# A nanobody against lambda head decoration protein D

The target was a protein from Desulfoluna annotated as bacteriophage lambda head decoration protein D. Its site consisted mostly of loop residues, with a small helical contribution.

Target sequence: MQQMIKHGDVIKDRAFLGDHPVITMSGILKQGRAYVAGEVLGQVTADKKLTGLAPAASDGTQAAMAILAGDVDATASDEPCVIVAHAEAVAEGLVWPEGITAVQKAAAVAQLQAVGIYVK

Starting nanobody: QVQLQESGGGLVQPGGSLRLSCAASGLTEFTKHMGWFRQAPGKEREFVAMIKWRGGSTDYADSVKGRFTISRDNGKNTVYLQMDSLKPEDTAVYYCAAGRASAKFFRSPNFIHSWGQGTQVTVSS

A model of the two together, with the target as the first chain:
């Protein structure tokens, strides 16, 4: 397949990423709200669409698996997005769901590390 | 947590001026912009002005260009909105905003994570 996303052009603000090389992938953000770069994402198992991490869910989105690479407005429709699939990430630069507990955040950090996103 | 507190609203005659202030605390290195939105009764919250927190570039809604000026005082973490040549249609609650969205997206309220409580501006005879 042809290269769909140019490195650097997609991730213009990398304050939430460290110096480790970054691997990006394409995804679809599910309709519902606006998202900013740095948001921790989960994936709906049934349709593979991405949402904000939802620690109390049971549809797959309870498991952290990616970080959103750029701002996307998915309020009115599903939207294409770029995700960070492998990187060093700055812990203070990640965006978490409202109400997440310390235990849930620690679990999500461990999940990100298991897929190659190292949180420092 | 980012906390924002507006001040400086009030009643003013058409053609008059007001200066709004927004004191910020808890800003981080991830805050990219601060700015102002407004909401008139029965309308949605709309963008007024923004300033890039580092570098100082500014942007304005078309309806206020040439009349309003956004500025900042880095030493106090304070953003100002100088409003000149005020019109009745400027009557609204004005909200300070801060966020990490890029300039393109900061214009939309949907991308704003930090809001002030609002200050009323009324332009009336």
């Amino acid at each position: 397949m042809q290269q769909m996303i140019k490195h650097g052009d997609v991730i213009k603000d990398r304050a939430f990423l460290g110096d480790h090389p970054v691997i990006t992938m394409s995804g679809i953000l599910k309709q519902g709200r606006a998202y900013v770069a740095g948001e921790v994402l989960g994936q709906v198992t049934a349709d593979k669409k991405l949402t904000g991490l939802a620690p109390a869910a049971s549809d797959g989105t309870q498991a952290a698996m990616a970080i959103l690479a750029g701002d996307v407005d998915a309020t009115a429709s599903d939207e294409p997005c770029v995700i960070v699939a492998h990187a060093e990430a700055v812990a203070e630069g990640l965006v978490w769901p409202e109400g997440i507990t310390a235990v849930q955040k620690a679990a999500a950090v461990a999940q990100l590390q298991a897929v190659g996103i190292y949180v420092k | 947590q980012v906390q924002l507190q507006e001040s400086g609203g009030g009643l003013v005659q058409p053609g008059g001026s007001l200066r709004l202030s927004c004191a910020a605390s808890g800003l981080t290195e991830f805050t990219k912009h601060m700015g102002w939105f407004r909401q008139a009764p029965g309308k949605e919250r709309e963008f007024v002005a923004m300033i890039k927190w580092r570098g100082g570039s500014t942007d304005y809604a078309d309806s206020v260009k040439g009349r309003f000026t956004i500025s900042r005082d880095n030493g106090k973490n304070t953003v100002y909105l100088q409003m000149d040549s005020l019109k009745p249609e400027d009557t609204a609650v004005y909200y300070c905003a801060a966020g990490r969205a890029s300039a393109k997206f900061f214009r939309s309220p949907n991308f704003i994570h930090s809001w002030g409580q609002g200050t009323q501006v009324t332009v009336s005879s």

All structures and binding effects here were computed, and none was measured. Numbering runs sequentially along each chain, without an antibody scheme. Mutations were always in the nanobody, and each design was built on and compared with the best so far, called the reference.

## CDR1 and the aromatic side chains of CDR3

The first design was F30I/F111Y. In CDR1, F30 had rested against target A15, F16, E92 and G93, while F111 in CDR3 lay on target A34, Y35, V72 and D73. The pair made the nanobody a much poorer predicted binder than the reference. No reliable pose emerged; a branched side chain or an added hydroxyl may have fitted badly.

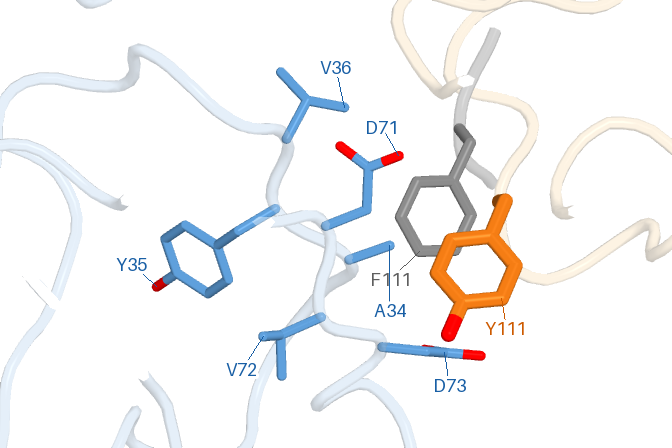
F111Y near target A34, Y35, V72 and D73, with the old side chain gray, the new one orange and target residues blue. Only one of the repeated predictions is pictured each time, with dashes for its possible hydrogen bonds; the text counts only contacts that most of the models share.

R100L/F111M/H113E changed F111 along with R100, which had touched target V36 and V95 and hydrogen-bonded to the backbone of A37 and G93, and H113, which had leaned on target V36. Predicted affinity fell sharply, and the complex could not be placed with confidence. Leucine cannot make arginine's side-chain hydrogen bonds, one of several possible costs.

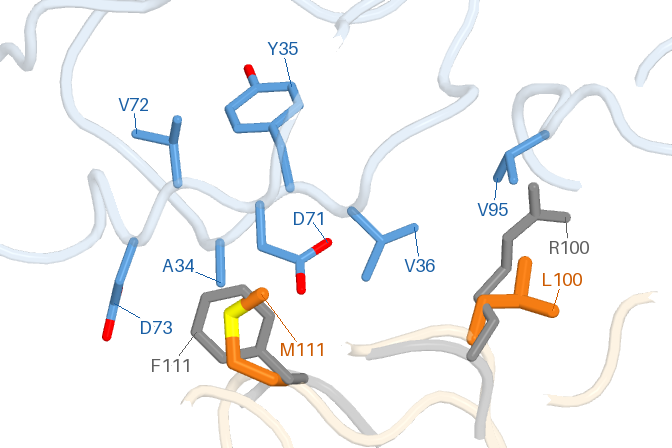
F111M and R100L beside target A34, Y35, V36, V72 and V95.

K32R/F105Y altered the salt bridge from K32 to target D13 and the ring that sat against target D71. This variant showed greatly reduced binding in the model, with no dependable pose. Both mutations were conservative, so shape may have mattered beyond charge or aromatic character.

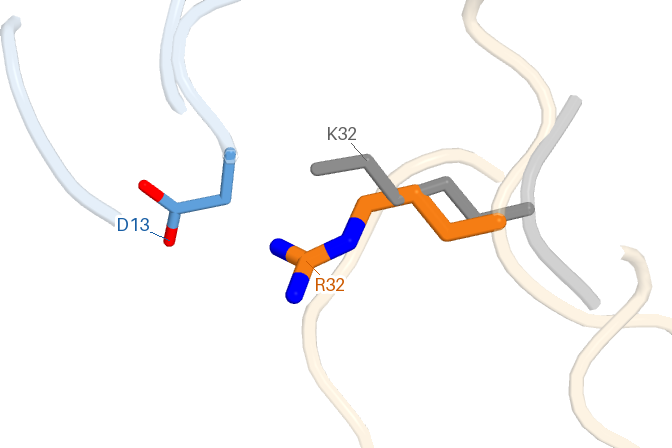
K32R beside target D13.

F30S/S102R/H113W replaced F30 on its patch around target F16, H113 on target V36, and S102, which had hydrogen-bonded to target D71 through both backbone and side chain. I read the prediction as a large loss for binding. The pose was unresolved, though serine plausibly gave up packing while the two bulky newcomers risked crowding.

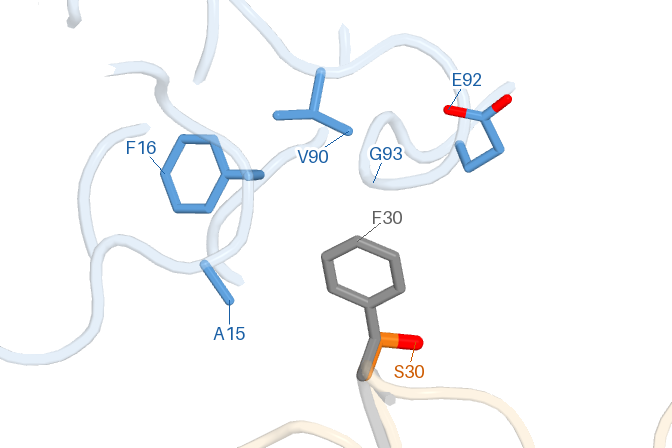
F30S near target A15, F16, E92 and G93, with the variant laid onto the earlier design's pose.

F30Y/F111S revisited the rings lying against target F16 and Y35, respectively. Computed affinity declined steeply relative to the reference, leaving no trustworthy geometry. Serine would cover little of the surface under F111, although the new hydroxyl at position 30 could also have contributed.

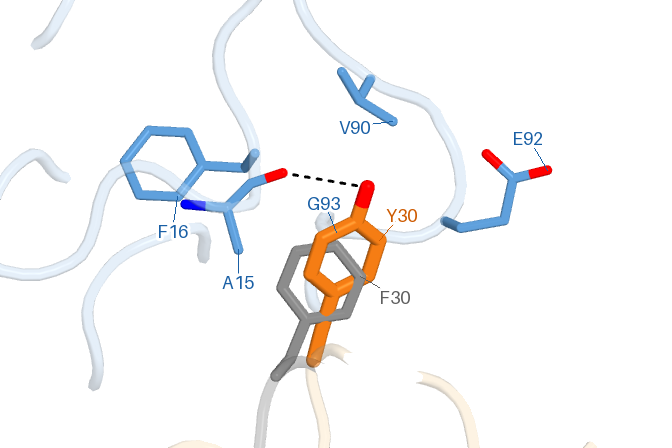
F30Y among target A15, F16, V90, E92 and G93.

## Around target D13 and D71

K32H/N110H changed the partner of target D13 and an asparagine that had only grazed target A34 and T75. It made the nanobody a poorer predicted binder. H32 still touched and hydrogen-bonded to target D13, and H110 settled against target T75, but the salt bridge was gone. A mostly neutral histidine probably complemented the aspartate less well than lysine, though N110H might have shared the blame.

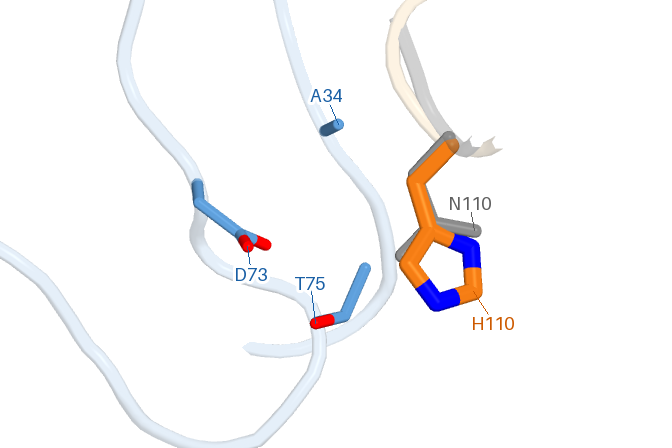
N110H near target A34, D73 and T75.

R100D/F105L/N110S replaced the arginine spanning target V36 and V95, the ring on target D71 and the light contact with target T75. The calculation put affinity far down and gave no credible pose. A short carboxylate would be ill suited to the valines and backbone carbonyls around R100, but that mutation was not isolated.

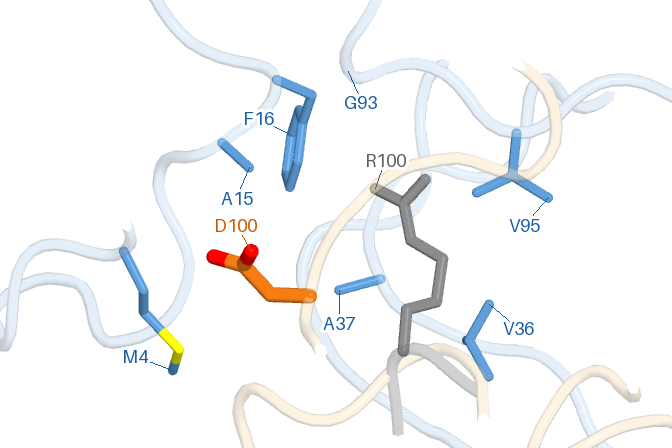
R100D near target V36, A37, G93 and V95.

R100K/S102Y/H113P involved the residues bonded to target A37 and G93, bonded to D71, and resting on V36, respectively. The variant showed much weaker modelled binding, without a convincing placement. Lysine kept the charge but lacked the branched guanidinium, and tyrosine's bulk or proline's rigidity could equally have disturbed CDR3.

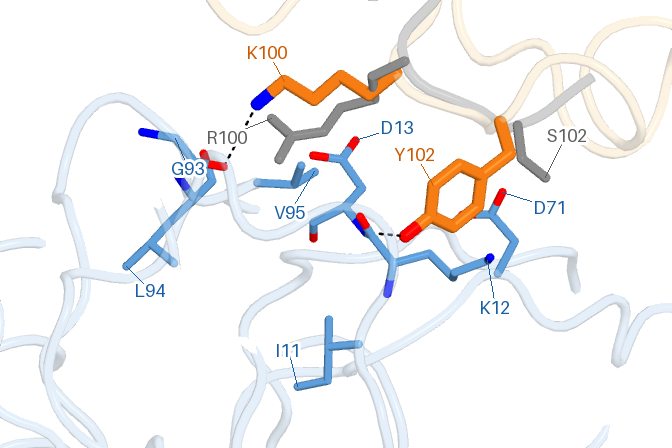
R100K and S102Y near target K12, D13, D71, G93 and V95.

K32P/A101G changed the lysine paired with target D13 and an alanine that brushed target V36 and D71. As predicted, this was a heavy loss for binding, and the binding mode became uncertain. Proline could not form the salt bridge, and glycine may have loosened CDR3.

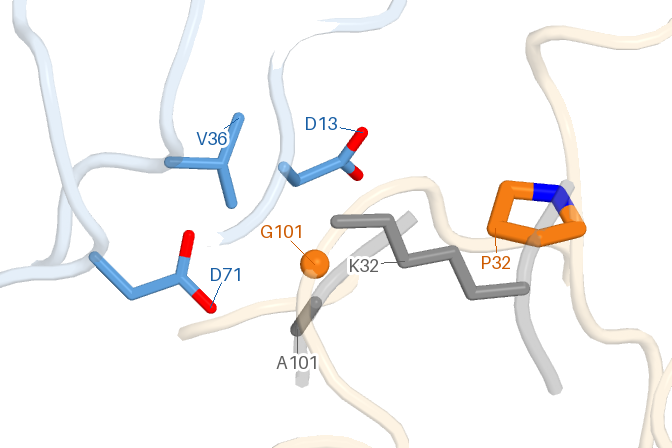
A101G and K32P beside target D13, V36 and D71.

E29K/S102D combined a change at E29, which had no consistent target contact, with one at the serine bonded to target D71. In silico, affinity improved over the reference, and this design took its place. K29 also made no lasting contact. D102 kept the backbone hydrogen bond to target D71 but lost the side-chain one and brought two negative charges together. These contacts did not explain the gain, which could have come from either mutation.

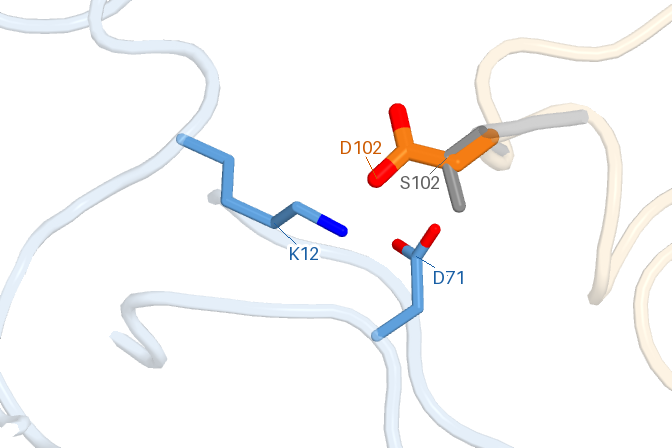
S102D beside target K12 and D71.

## The patch under F111 and the CDR1 contacts

With E29K/S102D carried forward, K32D/F111L/H113F altered the contacts with target D13, the A34/Y35 patch and V36, respectively. It made the nanobody a far poorer binder in the prediction, and no pose was well supported. D32 would be expected to repel target D13, and leucine lacked the flat face of F111.

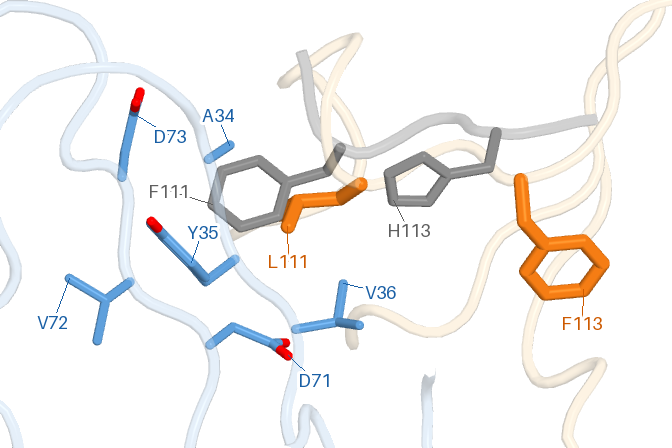
F111L and H113F near target A34, Y35, V36 and V72, with the variant laid onto the earlier design's pose.

F30Y/F105L changed the rings against target F16 and D71. Predicted affinity dropped a long way, with no secure pose. Each mutation had already appeared in another much weaker design, but always in company, so their effects could not be separated.

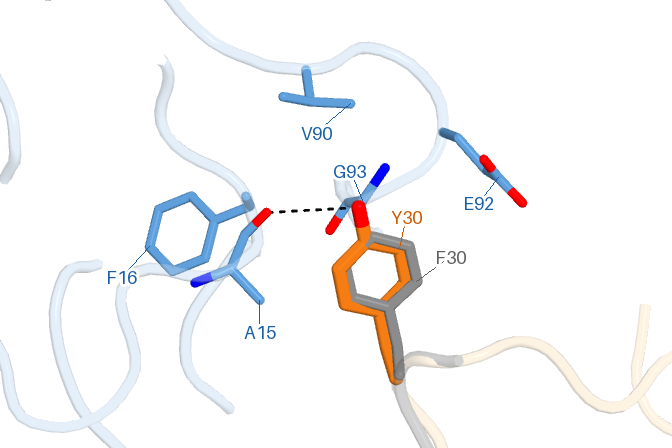
F30Y beside target A15, F16, E92 and G93.

A101R/F111G replaced the alanine lightly touching target V36 and D71 and the ring over target A34, Y35, V72 and D73. The variant showed severely reduced computed binding and could not be reliably positioned. Glycine probably left the patch uncovered, and arginine may have been too large for the alanine's place.

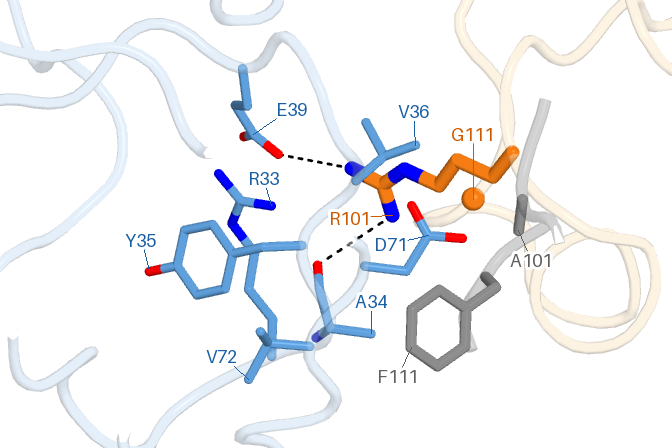
A101R and F111G near target A34, Y35, V36, D71 and V72.

N110T/F111Y changed that same ring and its neighbor at the edge of target A34 and T75. To my eye, the prediction was a major loss for binding, again without a clear pose. Tyrosine had now featured in two steep declines, hinting that its hydroxyl was hard to accommodate, although other mutations accompanied it both times.

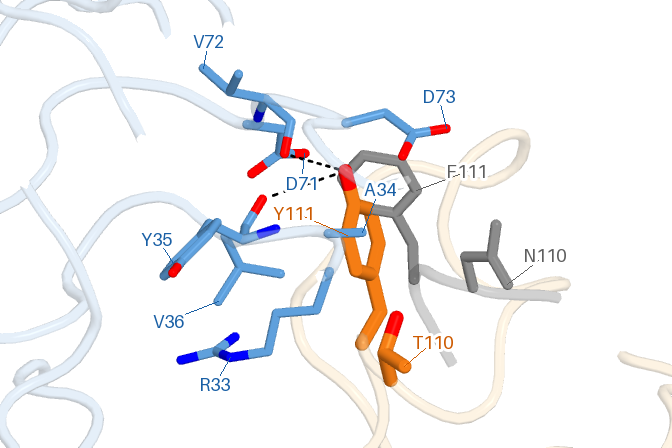
N110T and F111Y near target A34, Y35, V72 and D73.

## The target's helical edge and D73

F30L/H33N/S108N replaced the ring on target A15, F16, E92 and G93, plus two residues with no persistent target contact. Computed affinity improved over the reference, and all three mutations were kept. L30 lay against target G93 and V95, N33 made no steady contact, and N108 hydrogen-bonded to target D73. N110 now also touched and bonded to target D73, and A101 packed against target D71.

In exchange, R100 lost its hydrogen bonds to the target backbone, and K32 lost its packing on target D13 while keeping the salt bridge. The amides, good donors to a carboxylate, may have outweighed those losses, but no single mutation could be credited.

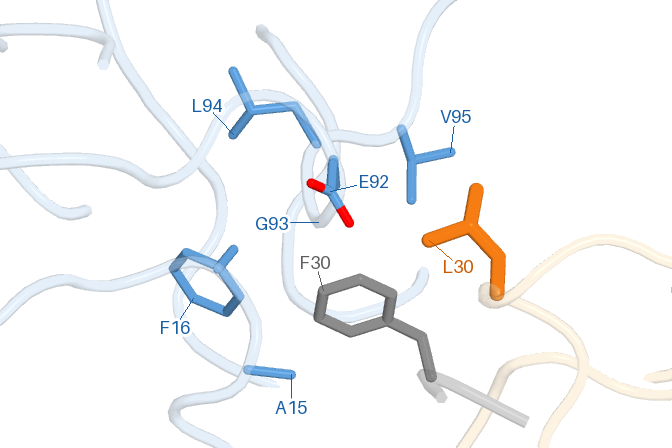
F30L near target A15, F16, E92, G93 and V95.

L30A/F111L shortened the leucine on target G93 and V95 and replaced the ring that now covered target A34, D71, V72 and D73. Relative to the new reference, it made a much poorer predicted binder, with no believable pose. Shrinking two hydrophobic contacts at once probably left too little packing.

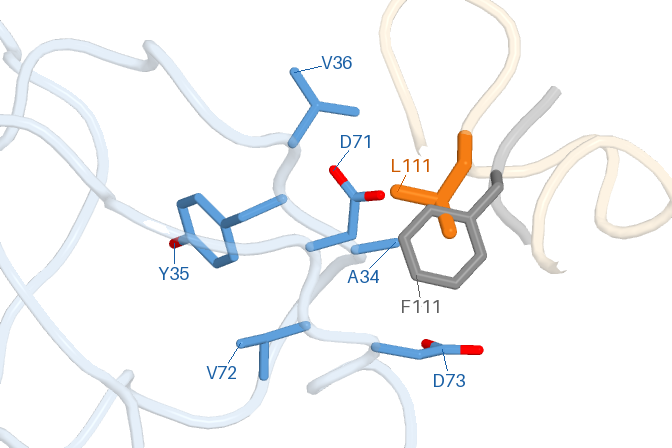
F111L beside target A34, D71, V72 and D73.

## The interface as a whole

The best design carried E29K/F30L/H33N/S102D/S108N. It was predicted to bind far better than the starting nanobody, although its modelled interface was only moderately certain.

Final sequence: QVQLQESGGGLVQPGGSLRLSCAASGLTKLTKNMGWFRQAPGKEREFVAMIKWRGGSTDYADSVKGRFTISRDNGKNTVYLQMDSLKPEDTAVYYCAAGRADAKFFRNPNFIHSWGQGTQVTVSS

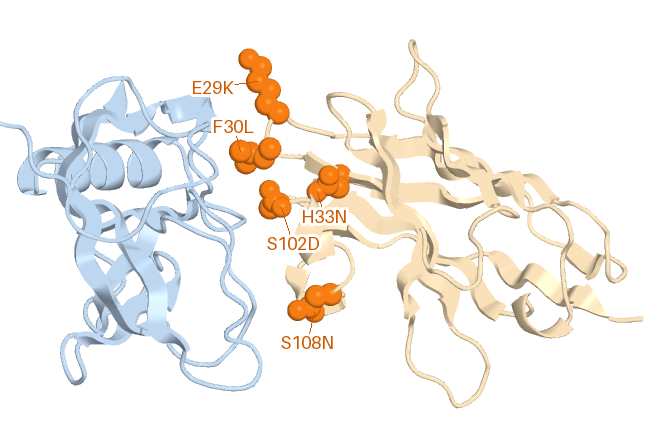
The whole final complex, with the target pale blue, the nanobody pale orange and side chains that differ from the start as orange spheres.

The predictions favored a CDR3 that covered the target's D71 to T75 loop. Nanobody F111 supplied a flat hydrophobic face over target A34, D71, V72 and D73, while F105 and the small A101 packed on target D71. Position 102 bonded to target D71 through its backbone, with either serine or aspartate. The amides of N108 and N110 met target D73, and N110 also reached T75.

Elsewhere, the favored arrangement had nanobody K32 paired with target D13, R100 against target V36, and leucine at position 30 on target G93 and V95. Isoleucine, tyrosine, serine and alanine at 30 appeared only in much weaker predictions. Nanobody K104 remained close to target K12, a possible repulsion that was never probed.

The predictions argued against replacing F111, F105, R100 or K32, even conservatively, and against bulky residues at 101 or 102. Replacing H113 also went with large predicted losses, although it made no clear contact in the final model. Because every design combined mutations, these preferences were inferences from the combinations tried.